# Reading an antibody interface with an integron cassette protein

An asparagine in a loop, flanked by threonine and methionine, sits at the heart of this site on a putative integron gene cassette protein from bacteria. The binder is an antibody Fv with heavy (HC) and light (LC) chains. Every structure and binding outcome here comes from computation, and none is measured.

Target sequence: MSYLRTQLATDFPAPTNWWQRLLDIDTANPGYRGKYHLVRSWLIEFDQSGDPWREIALDEQGSVVFAGPSQKDYGFWLDTNMREPDFSGESVTIEYFEQMWAASGVVAP

Starting design: VH: QVQLVQSGAEVKKPGASVKVSCKAFGYTFLFTDIHWVRQAPGQGLEWVGWILPRNGKTNYAQKFQGRVTMTRDTSISTAYMELSRLRSDDTAVYYCARARGKYQSLDIWGQGTMVTVSS VL: DIQMTQSPSSVSASVGDRVTIACRASESISNYLNWYQQRPGKAPQLLIYAADNLHSGVPSRFSGSGSGTDFTLTINSLQPEDFATYYCQQTYTDTSTFGGGTKLEIK

The predicted pose of the binder on its target:
Amino acid sequence: MSYLRTQLATDFPAPTNWWQRLLDIDTANPGYRGKYHLVRSWLIEFDQSGDPWREIALDEQGSVVFAGPSQKDYGFWLDTNMREPDFSGESVTIEYFEQMWAASGVVAP
Amino acid sequence: QVQLVQSGAEVKKPGASVKVSCKAFGYTFLFTDIHWVRQAPGQGLEWVGWILPRNGKTNYAQKFQGRVTMTRDTSISTAYMELSRLRSDDTAVYYCARARGKYQSLDIWGQGTMVTVSS
Amino acid sequence: DIQMTQSPSSVSASVGDRVTIACRASESISNYLNWYQQRPGKAPQLLIYAADNLHSGVPSRFSGSGSGTDFTLTINSLQPEDFATYYCQQTYTDTSTFGGGTKLEIK
């Protein structure tokens, strides 16, 4: 397992109204809906093959916006074709990742 | 709102090259593979290859290795497929499609581009 | 490359029938099997991913099953709009492969 902070995928526009958000629903991640514009960084856990396993989205203050996967949310990065070498960012400790994961209150499926 | 829009039909002579474009709208272009799939008239689907826009990594079907080049321009969210040394059996509709997740399911398809190769 | 064999190559059926389409891989692909529907003159559309997960908006009369090498698409109670060609696709390896297709025609 390795752990990365990245600023990829942090430029989502704010929704202009609530019904446009519903029309643009990411059905894989219903719990993330309406919150993407708050994301300023991601923490990502990778397995030995470099595949994403868990993810945590952080806001400007470094607080958890959402995390996945869970029973309801598939995971944003898990739904991509990106592997660890494809990311830019910096390593973080397992201790920091697990602290933020615990703060999210999310139970992995 | 999520869609892929392809360039228009092409008529080419044997030995020429063709470059088909695929412009993405309404999603984050960088992080999902764009697949290219062709279909000759009256025939089934044939996979050509994929490109990951973030870094330009490609993978091609063995049949097309050496004749196909897939590229992208991330500033305009556009993927390209170029097929060289065309022959009559390259006549087909060429589709681009977006892959989702580790199962690489092709959930959004372009409208297709007819490429006709004739003398 | 993994060979994907679909059967039958065509099938005639009536509205209201149940139809089963088979797809066989030359080696195990786990559950990395997607199904597509293509209506005449249209681009293909995703029906099922990962062997048995319905894509968003696909009617519940469609179902998928199987793992390893043998996979099945089932359509319960055919509707007029279901007369199309169906393709399976393996994505287990980096070099994907489609089946030859199954054409579903009005009897």

Numbering is sequential along each chain, and residues without HC or LC belong to the target. Each variant is made from the current lead, the best design so far, which is initially the starting design.

## Variant 1

Problem: HC Arg54, in CDR-H2, rests against the target's Met82. How is binding affected by HC Arg54 to Asp?

Solution: Negatively, according to the prediction, and no reliable pose emerges. The short aspartate may lose the methionine contact while bringing negative charge toward Asp86.

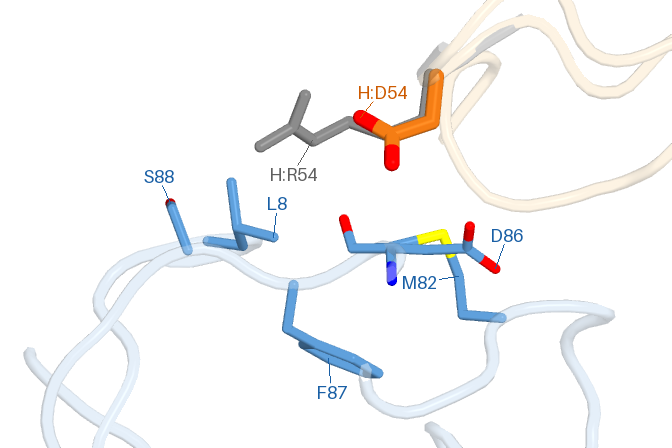
HC Arg54 to Asp is overlaid on the earlier pose near Leu8, Met82 and Asp86, with the old side chain gray, the new one orange and target residues blue. Throughout, dashed lines are the polar contacts of just the one model drawn; only those that persist from model to model count as bonds in the text.

## Variant 2

Problem: HC Phe31, in CDR-H1, nestles among Ala9, Trp77, Thr80 and Met82 and shares a backbone hydrogen bond with Asn81. Rank HC Phe31 to Arg against the current lead.

Solution: The current lead is predicted to bind more strongly. The variant cannot be placed with confidence, probably because a charged side chain suits this largely nonpolar patch poorly.

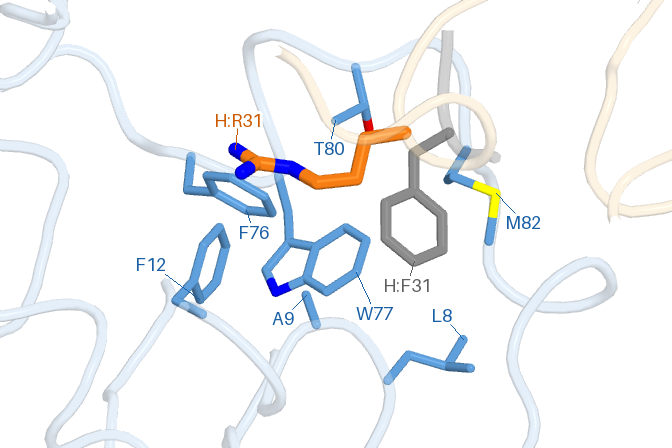
HC Phe31 to Arg is overlaid on the earlier pose among Ala9, Trp77, Thr80 and Met82.

## Variant 3

Problem: HC Lys102, in CDR-H3, only grazes Thr80. Is HC Lys102 to Ser a favourable change?

Solution: No, it is predicted to be unfavourable, and the pose is uncertain. So faint a contact explains little, though losing a positive charge may matter at this aspartate-rich site.

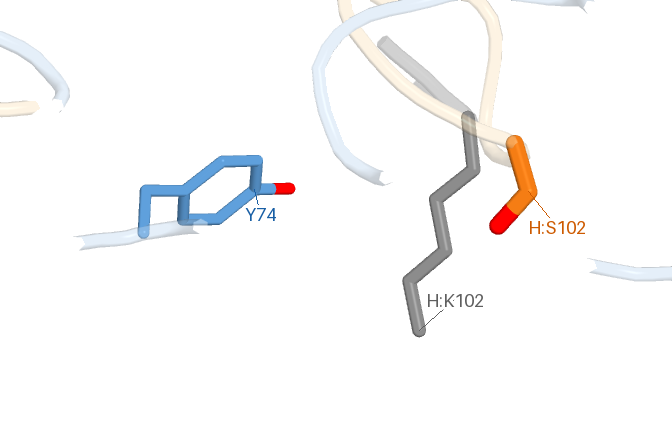
HC Lys102 to Ser is shown with the target's Tyr74.

## Variant 4

Problem: HC Phe31 to Leu replaces the ring lying against Trp77 and Met82 with a branched hydrocarbon. Is this variant a stronger or weaker binder than the current lead?

Solution: A weaker one in the model, with no dependable pose. Hydrophobicity alone seems insufficient, and the patch may need the ring's size and flat face.

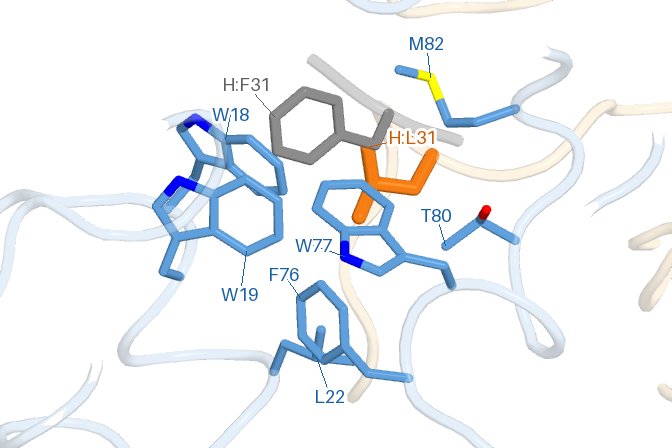
HC Phe31 to Leu is shown with target residues including Phe76, Trp77 and Met82.

## Variant 5

Problem: HC Arg100, in CDR-H3, lies against Asp79 and forms a salt bridge with it. Were the binder to carry HC Arg100 to Tyr, how would it fare?

Solution: It is predicted to fare worse than the current lead. Its placement is unresolved, but neutral tyrosine cannot keep the salt bridge, which is the likely cost.

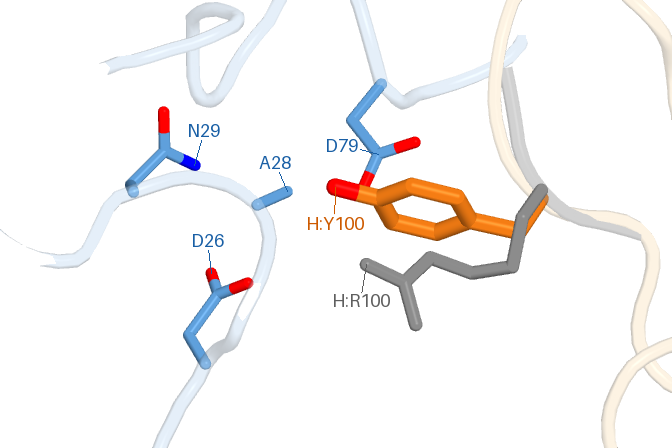
HC Arg100 to Tyr is overlaid on the earlier pose near Asp26, Ala28 and Asp79.

## Variant 6

Problem: HC Ala99 brushes Asn81, while HC Arg100 pairs with Asp79. How is binding affected by HC Ala99 to Thr together with HC Arg100 to His?

Solution: Predicted binding suffers, and no trustworthy pose results. Histidine, shorter and mostly neutral, probably pairs poorly with Asp79, although the two mutations' effects cannot be separated.

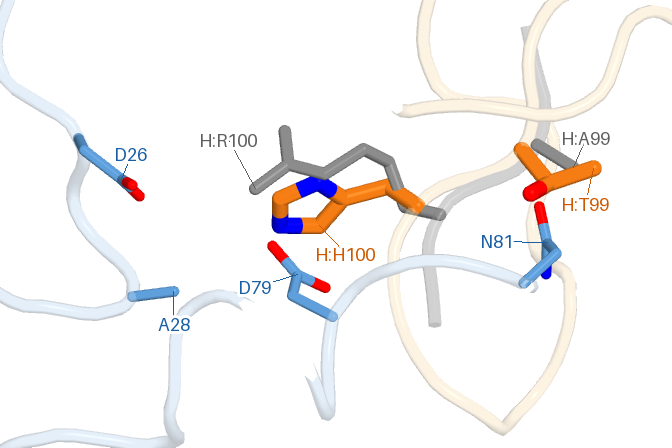
HC Ala99 to Thr and HC Arg100 to His are overlaid on the earlier pose near Asp79 and Asn81.

## Variant 7

Problem: HC Thr28, in CDR-H1, makes glancing contact with Phe12. Which binds more strongly, the HC Thr28 to Lys variant or the current lead?

Solution: The current lead, by prediction. The variant has no clear pose, and the contacts do not explain the loss.

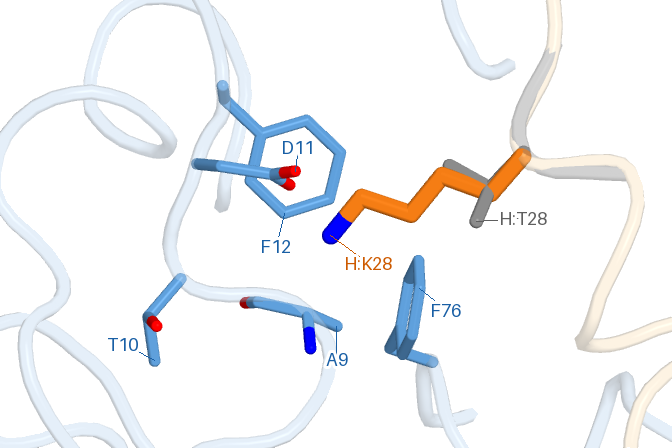
HC Thr28 to Lys is overlaid on the earlier pose near Asp11, Phe12 and Phe76.

## Variant 8

Problem: HC Gln104, in CDR-H3, just reaches Asn81. Is HC Gln104 to Arg a favourable change?

Solution: Yes, the predicted gain is large, and this variant becomes the current lead. The arginine lies against Asn81 and hydrogen bonds to its backbone, while HC Leu52 gains contact with Asp86. The longer reach apparently outweighs any repulsion from the target's nearby Arg83.

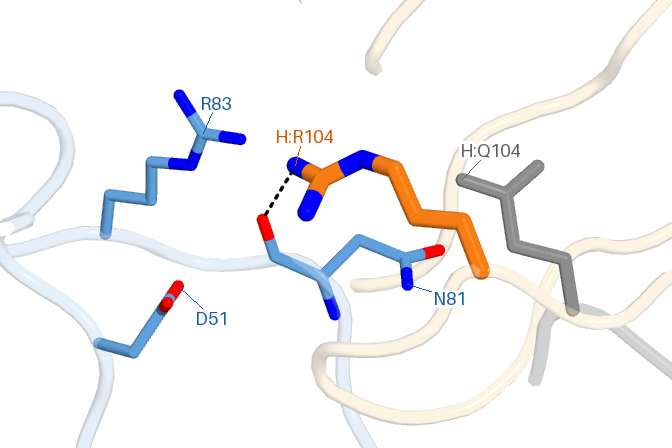
HC Gln104 to Arg is shown with Asp51, Asn81 and Arg83.

## Variant 9

Problem: HC Phe31 still sits among Ala9, Trp77, Thr80 and Met82. Were the binder to carry HC Phe31 to Met, how would it fare?

Solution: Far worse than the current lead, the model predicts, and without a settled pose. Flexible methionine probably cannot reproduce the packing of a rigid ring.

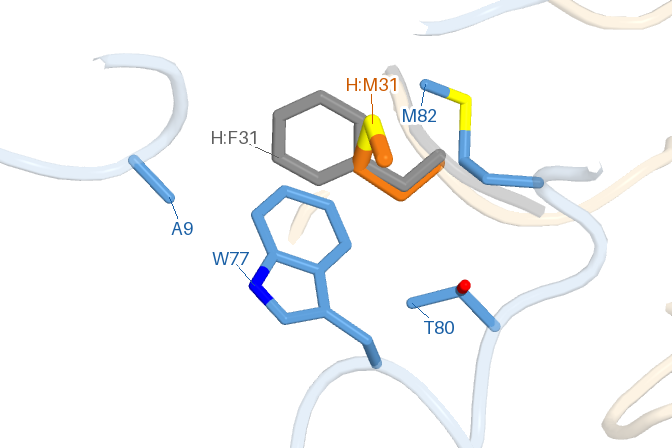
HC Phe31 to Met is overlaid on the earlier pose among Ala9, Trp77, Thr80 and Met82.

## Variant 10

Problem: HC Phe31 covers the nonpolar patch, and HC Arg104 holds Asn81. Does HC Phe31 to Gly with HC Arg104 to Asp give a stronger or weaker binder?

Solution: A far weaker one is predicted, with no reliable placement. Glycine removes the ring, and aspartate cannot donate arginine's hydrogen bond. Either or both could be responsible.

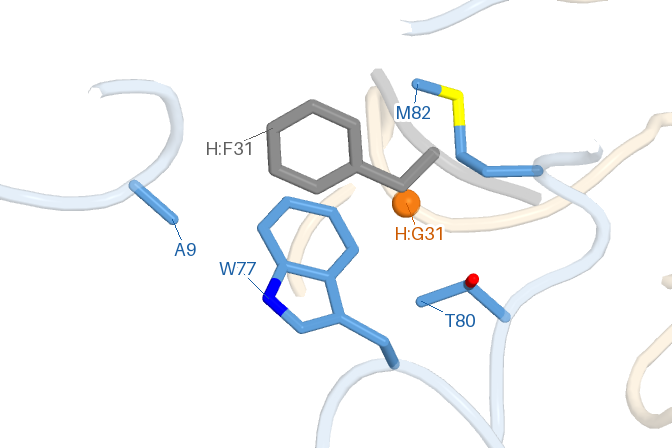
HC Phe31 to Gly is overlaid on the earlier pose among Ala9, Trp77, Thr80 and Met82.

## Variant 11

Problem: HC Arg104 hydrogen bonds to the Asn81 backbone but lies near the positive Arg83. How is binding affected by HC Arg104 to Tyr?

Solution: Negatively, in the model. Tyrosine still rests on Asn81 but makes no hydrogen bond to it, suggesting that this bond is worth more than relief from the like charge.

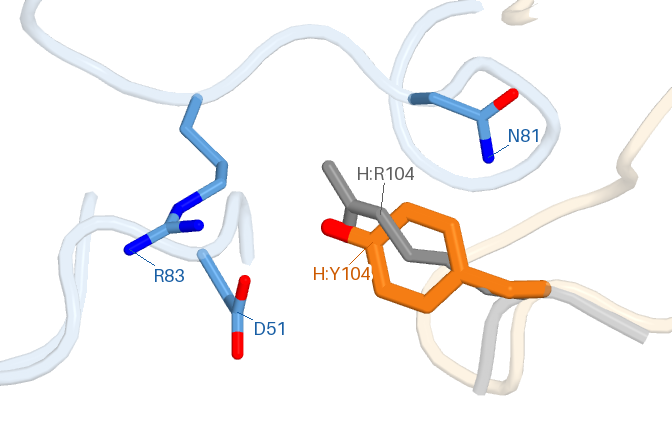
HC Arg104 to Tyr is shown with Asp51, Asn81 and Arg83.

## Variant 12

Problem: HC Lys102 now leans on Asp51. Rank HC Lys102 to Arg against the current lead.

Solution: The variant is predicted to bind more strongly and becomes the current lead. Arginine forms salt bridges with Asp47 and Asp51 and lies against Asp51 and Trp53. Since the charge is unchanged, the gain probably comes from the broad, flat guanidinium group, which can span both carboxylates.

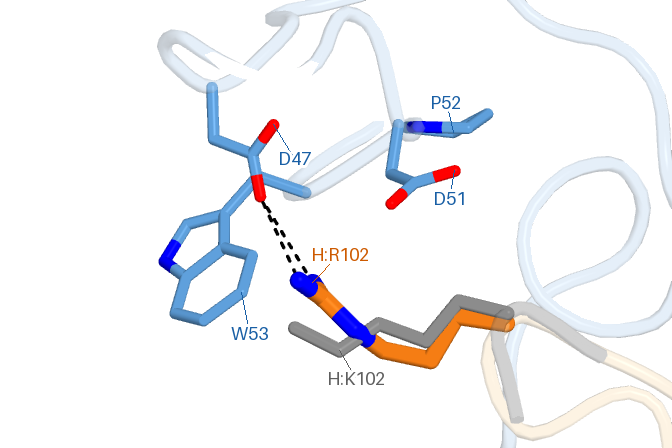
HC Lys102 to Arg is shown with Asp47, Asp51, Pro52 and Trp53.

## Variant 13

Problem: HC Thr32, in CDR-H1, skims Thr80 and Asn81, while HC Arg54 contacts Leu8 and Met82. Is HC Thr32 to Tyr with HC Arg54 to His a favourable change?

Solution: Yes, predicted binding improves greatly, and both mutations enter the current lead. The tyrosine hydrogen bonds to Asp79 and lies across Asp79 and Thr80. The histidine keeps the Leu8 and Met82 contacts and adds a hydrogen bond to the Asp86 backbone. Both plausibly help, but neither can be credited alone.

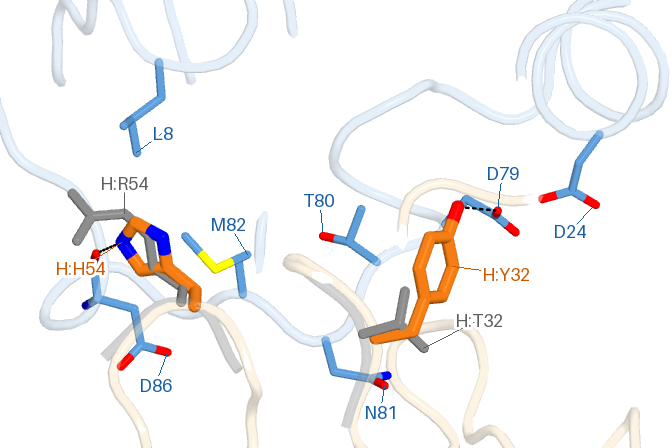
HC Thr32 to Tyr and HC Arg54 to His are shown with Leu8, Asp79, Thr80, Met82 and Asp86.

## Variant 14

Problem: HC Phe31 now touches Phe76 as well as its earlier partners. Does HC Phe31 to Ser make a stronger or weaker binder than the current lead?

Solution: A far weaker one by prediction, and its pose is in doubt. Small, polar serine presumably leaves the nonpolar patch uncovered.

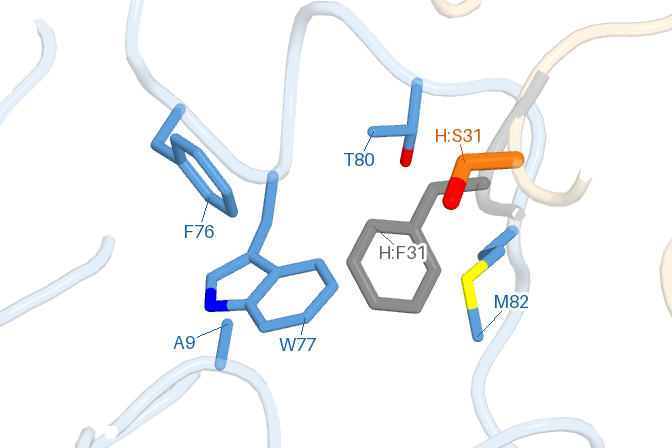
HC Phe31 to Ser is shown with Ala9, Phe76, Trp77, Thr80 and Met82.

## Variant 15

Problem: HC Tyr32 hydrogen bonds to Asp79, and the backbone of HC Gly101, in CDR-H3, bonds to Asp79 and Asn81. Were the binder to carry HC Tyr32 to Phe and HC Gly101 to Ala, how would it fare?

Solution: It is expected to fare far worse than the current lead, and no convincing pose appears. Phenylalanine lacks the hydrogen-bonding hydroxyl, and alanine's methyl may crowd a close backbone approach. Each mutation's share is unknown.

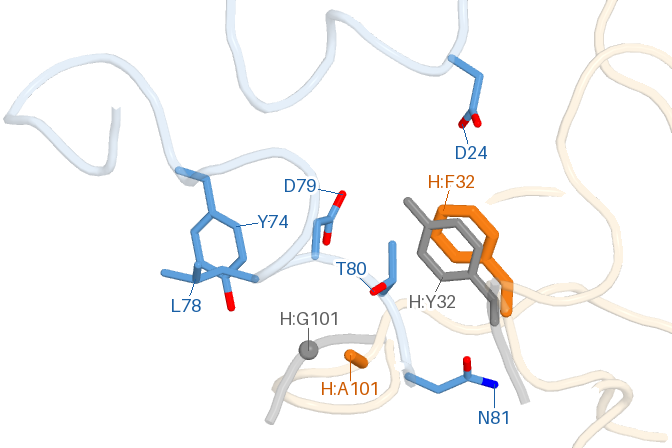
HC Tyr32 to Phe and HC Gly101 to Ala are shown with Asp79, Thr80 and Asn81.

## Variant 16

Problem: HC Arg98, in CDR-H3, has no lasting target contact. HC Arg104 holds Asn81 and now also forms a salt bridge with Asp51. How is binding affected by HC Arg98 to His with HC Arg104 to Tyr?

Solution: Modelled binding weakens. The histidine makes no steady contact either, the tyrosine keeps only the packing against Asn81, and HC Arg102 loses its packing against Asp51. The lost polar bonds are a likely cause, though HC His98 may contribute indirectly.

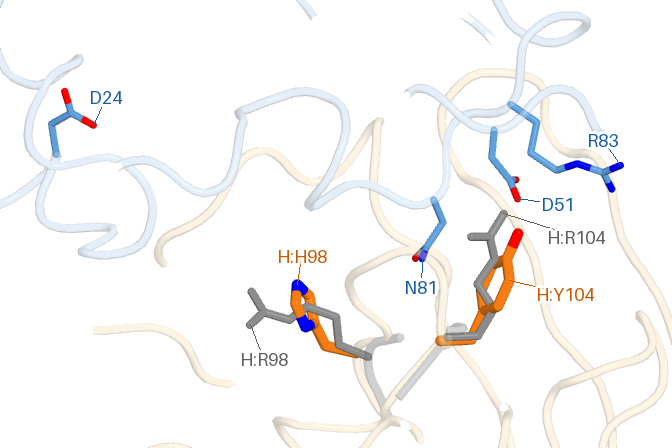
HC Arg98 to His and HC Arg104 to Tyr are shown with Asp24, Asp51, Asn81 and Arg83.

## Variant 17

Problem: HC Arg104 links Asp51 and the Asn81 backbone. Rank HC Arg104 to Tyr alone against the current lead.

Solution: The current lead is again predicted to bind more strongly. Tyrosine touches Asn81 without either polar bond, and packing is lost between HC Phe31 and Phe76 and between HC Arg102 and Asp51. This mutation is enough to cause a loss, perhaps because the arginine also steadies neighbouring contacts.

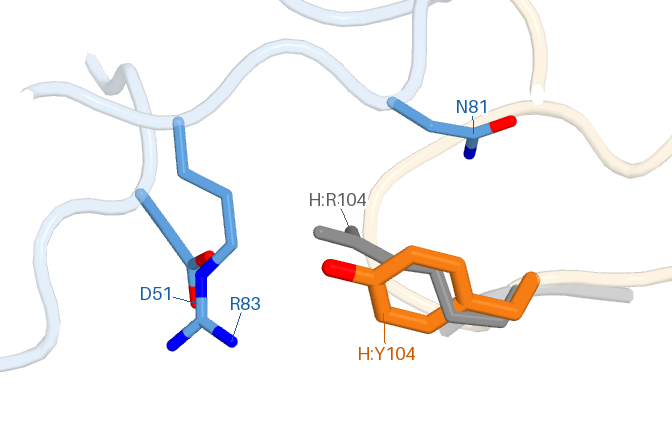
HC Arg104 to Tyr is shown beside Asp51, Asn81 and Arg83.

## What this target wants from a binder

The best design is variant 13, which is predicted to bind far better than the start. It carries HC Thr32 to Tyr, HC Arg54 to His, HC Lys102 to Arg and HC Gln104 to Arg.

Final design: VH: QVQLVQSGAEVKKPGASVKVSCKAFGYTFLFYDIHWVRQAPGQGLEWVGWILPHNGKTNYAQKFQGRVTMTRDTSISTAYMELSRLRSDDTAVYYCARARGRYRSLDIWGQGTMVTVSS VL: DIQMTQSPSSVSASVGDRVTIACRASESISNYLNWYQQRPGKAPQLLIYAADNLHSGVPSRFSGSGSGTDFTLTINSLQPEDFATYYCQQTYTDTSTFGGGTKLEIK

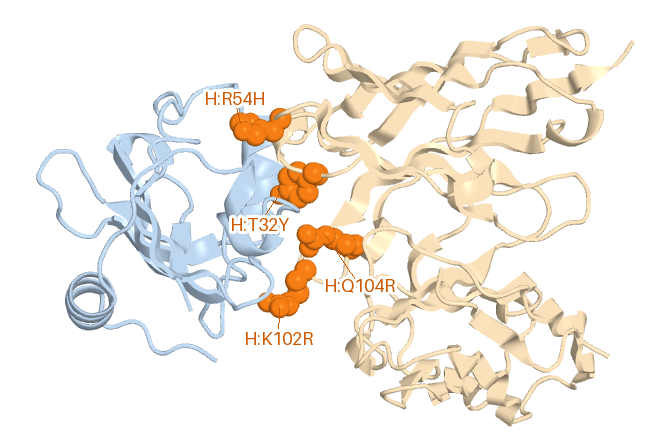
The final complex shows the target in pale blue and the binder in pale orange, with side chains that differ from the start as orange spheres.

The predictions favour a binder that grips the target from Asp79 to Met82. The nonpolar patch around Trp77 prefers phenylalanine at HC 31 over every replacement tried. Asn81 takes hydrogen bonds from the backbones of HC Phe31, HC Asp33 and HC Gly101.

The acidic residues favour arginines in CDR-H3: HC 100 for Asp79, HC 102 for Asp47 and Asp51, and HC 104 for Asp51 along with the Asn81 backbone. HC Tyr32 and HC His54 are favoured as a pair, each combining packing with a hydrogen bond. HC Leu52, HC Asn55 and HC Lys57 meet Asp86, and LC Asp94 pairs with Arg83, although no variant tests these positions.

The predictions argue against losing the HC 31 ring, replacing those three arginines, placing aspartate at HC 54, or changing HC Tyr32 to Phe and HC Gly101 to Ala together. Extra positive charge is no general remedy, as lysine at HC 28 suggests. It seems to help where the side chain reaches a specific carboxylate or backbone partner.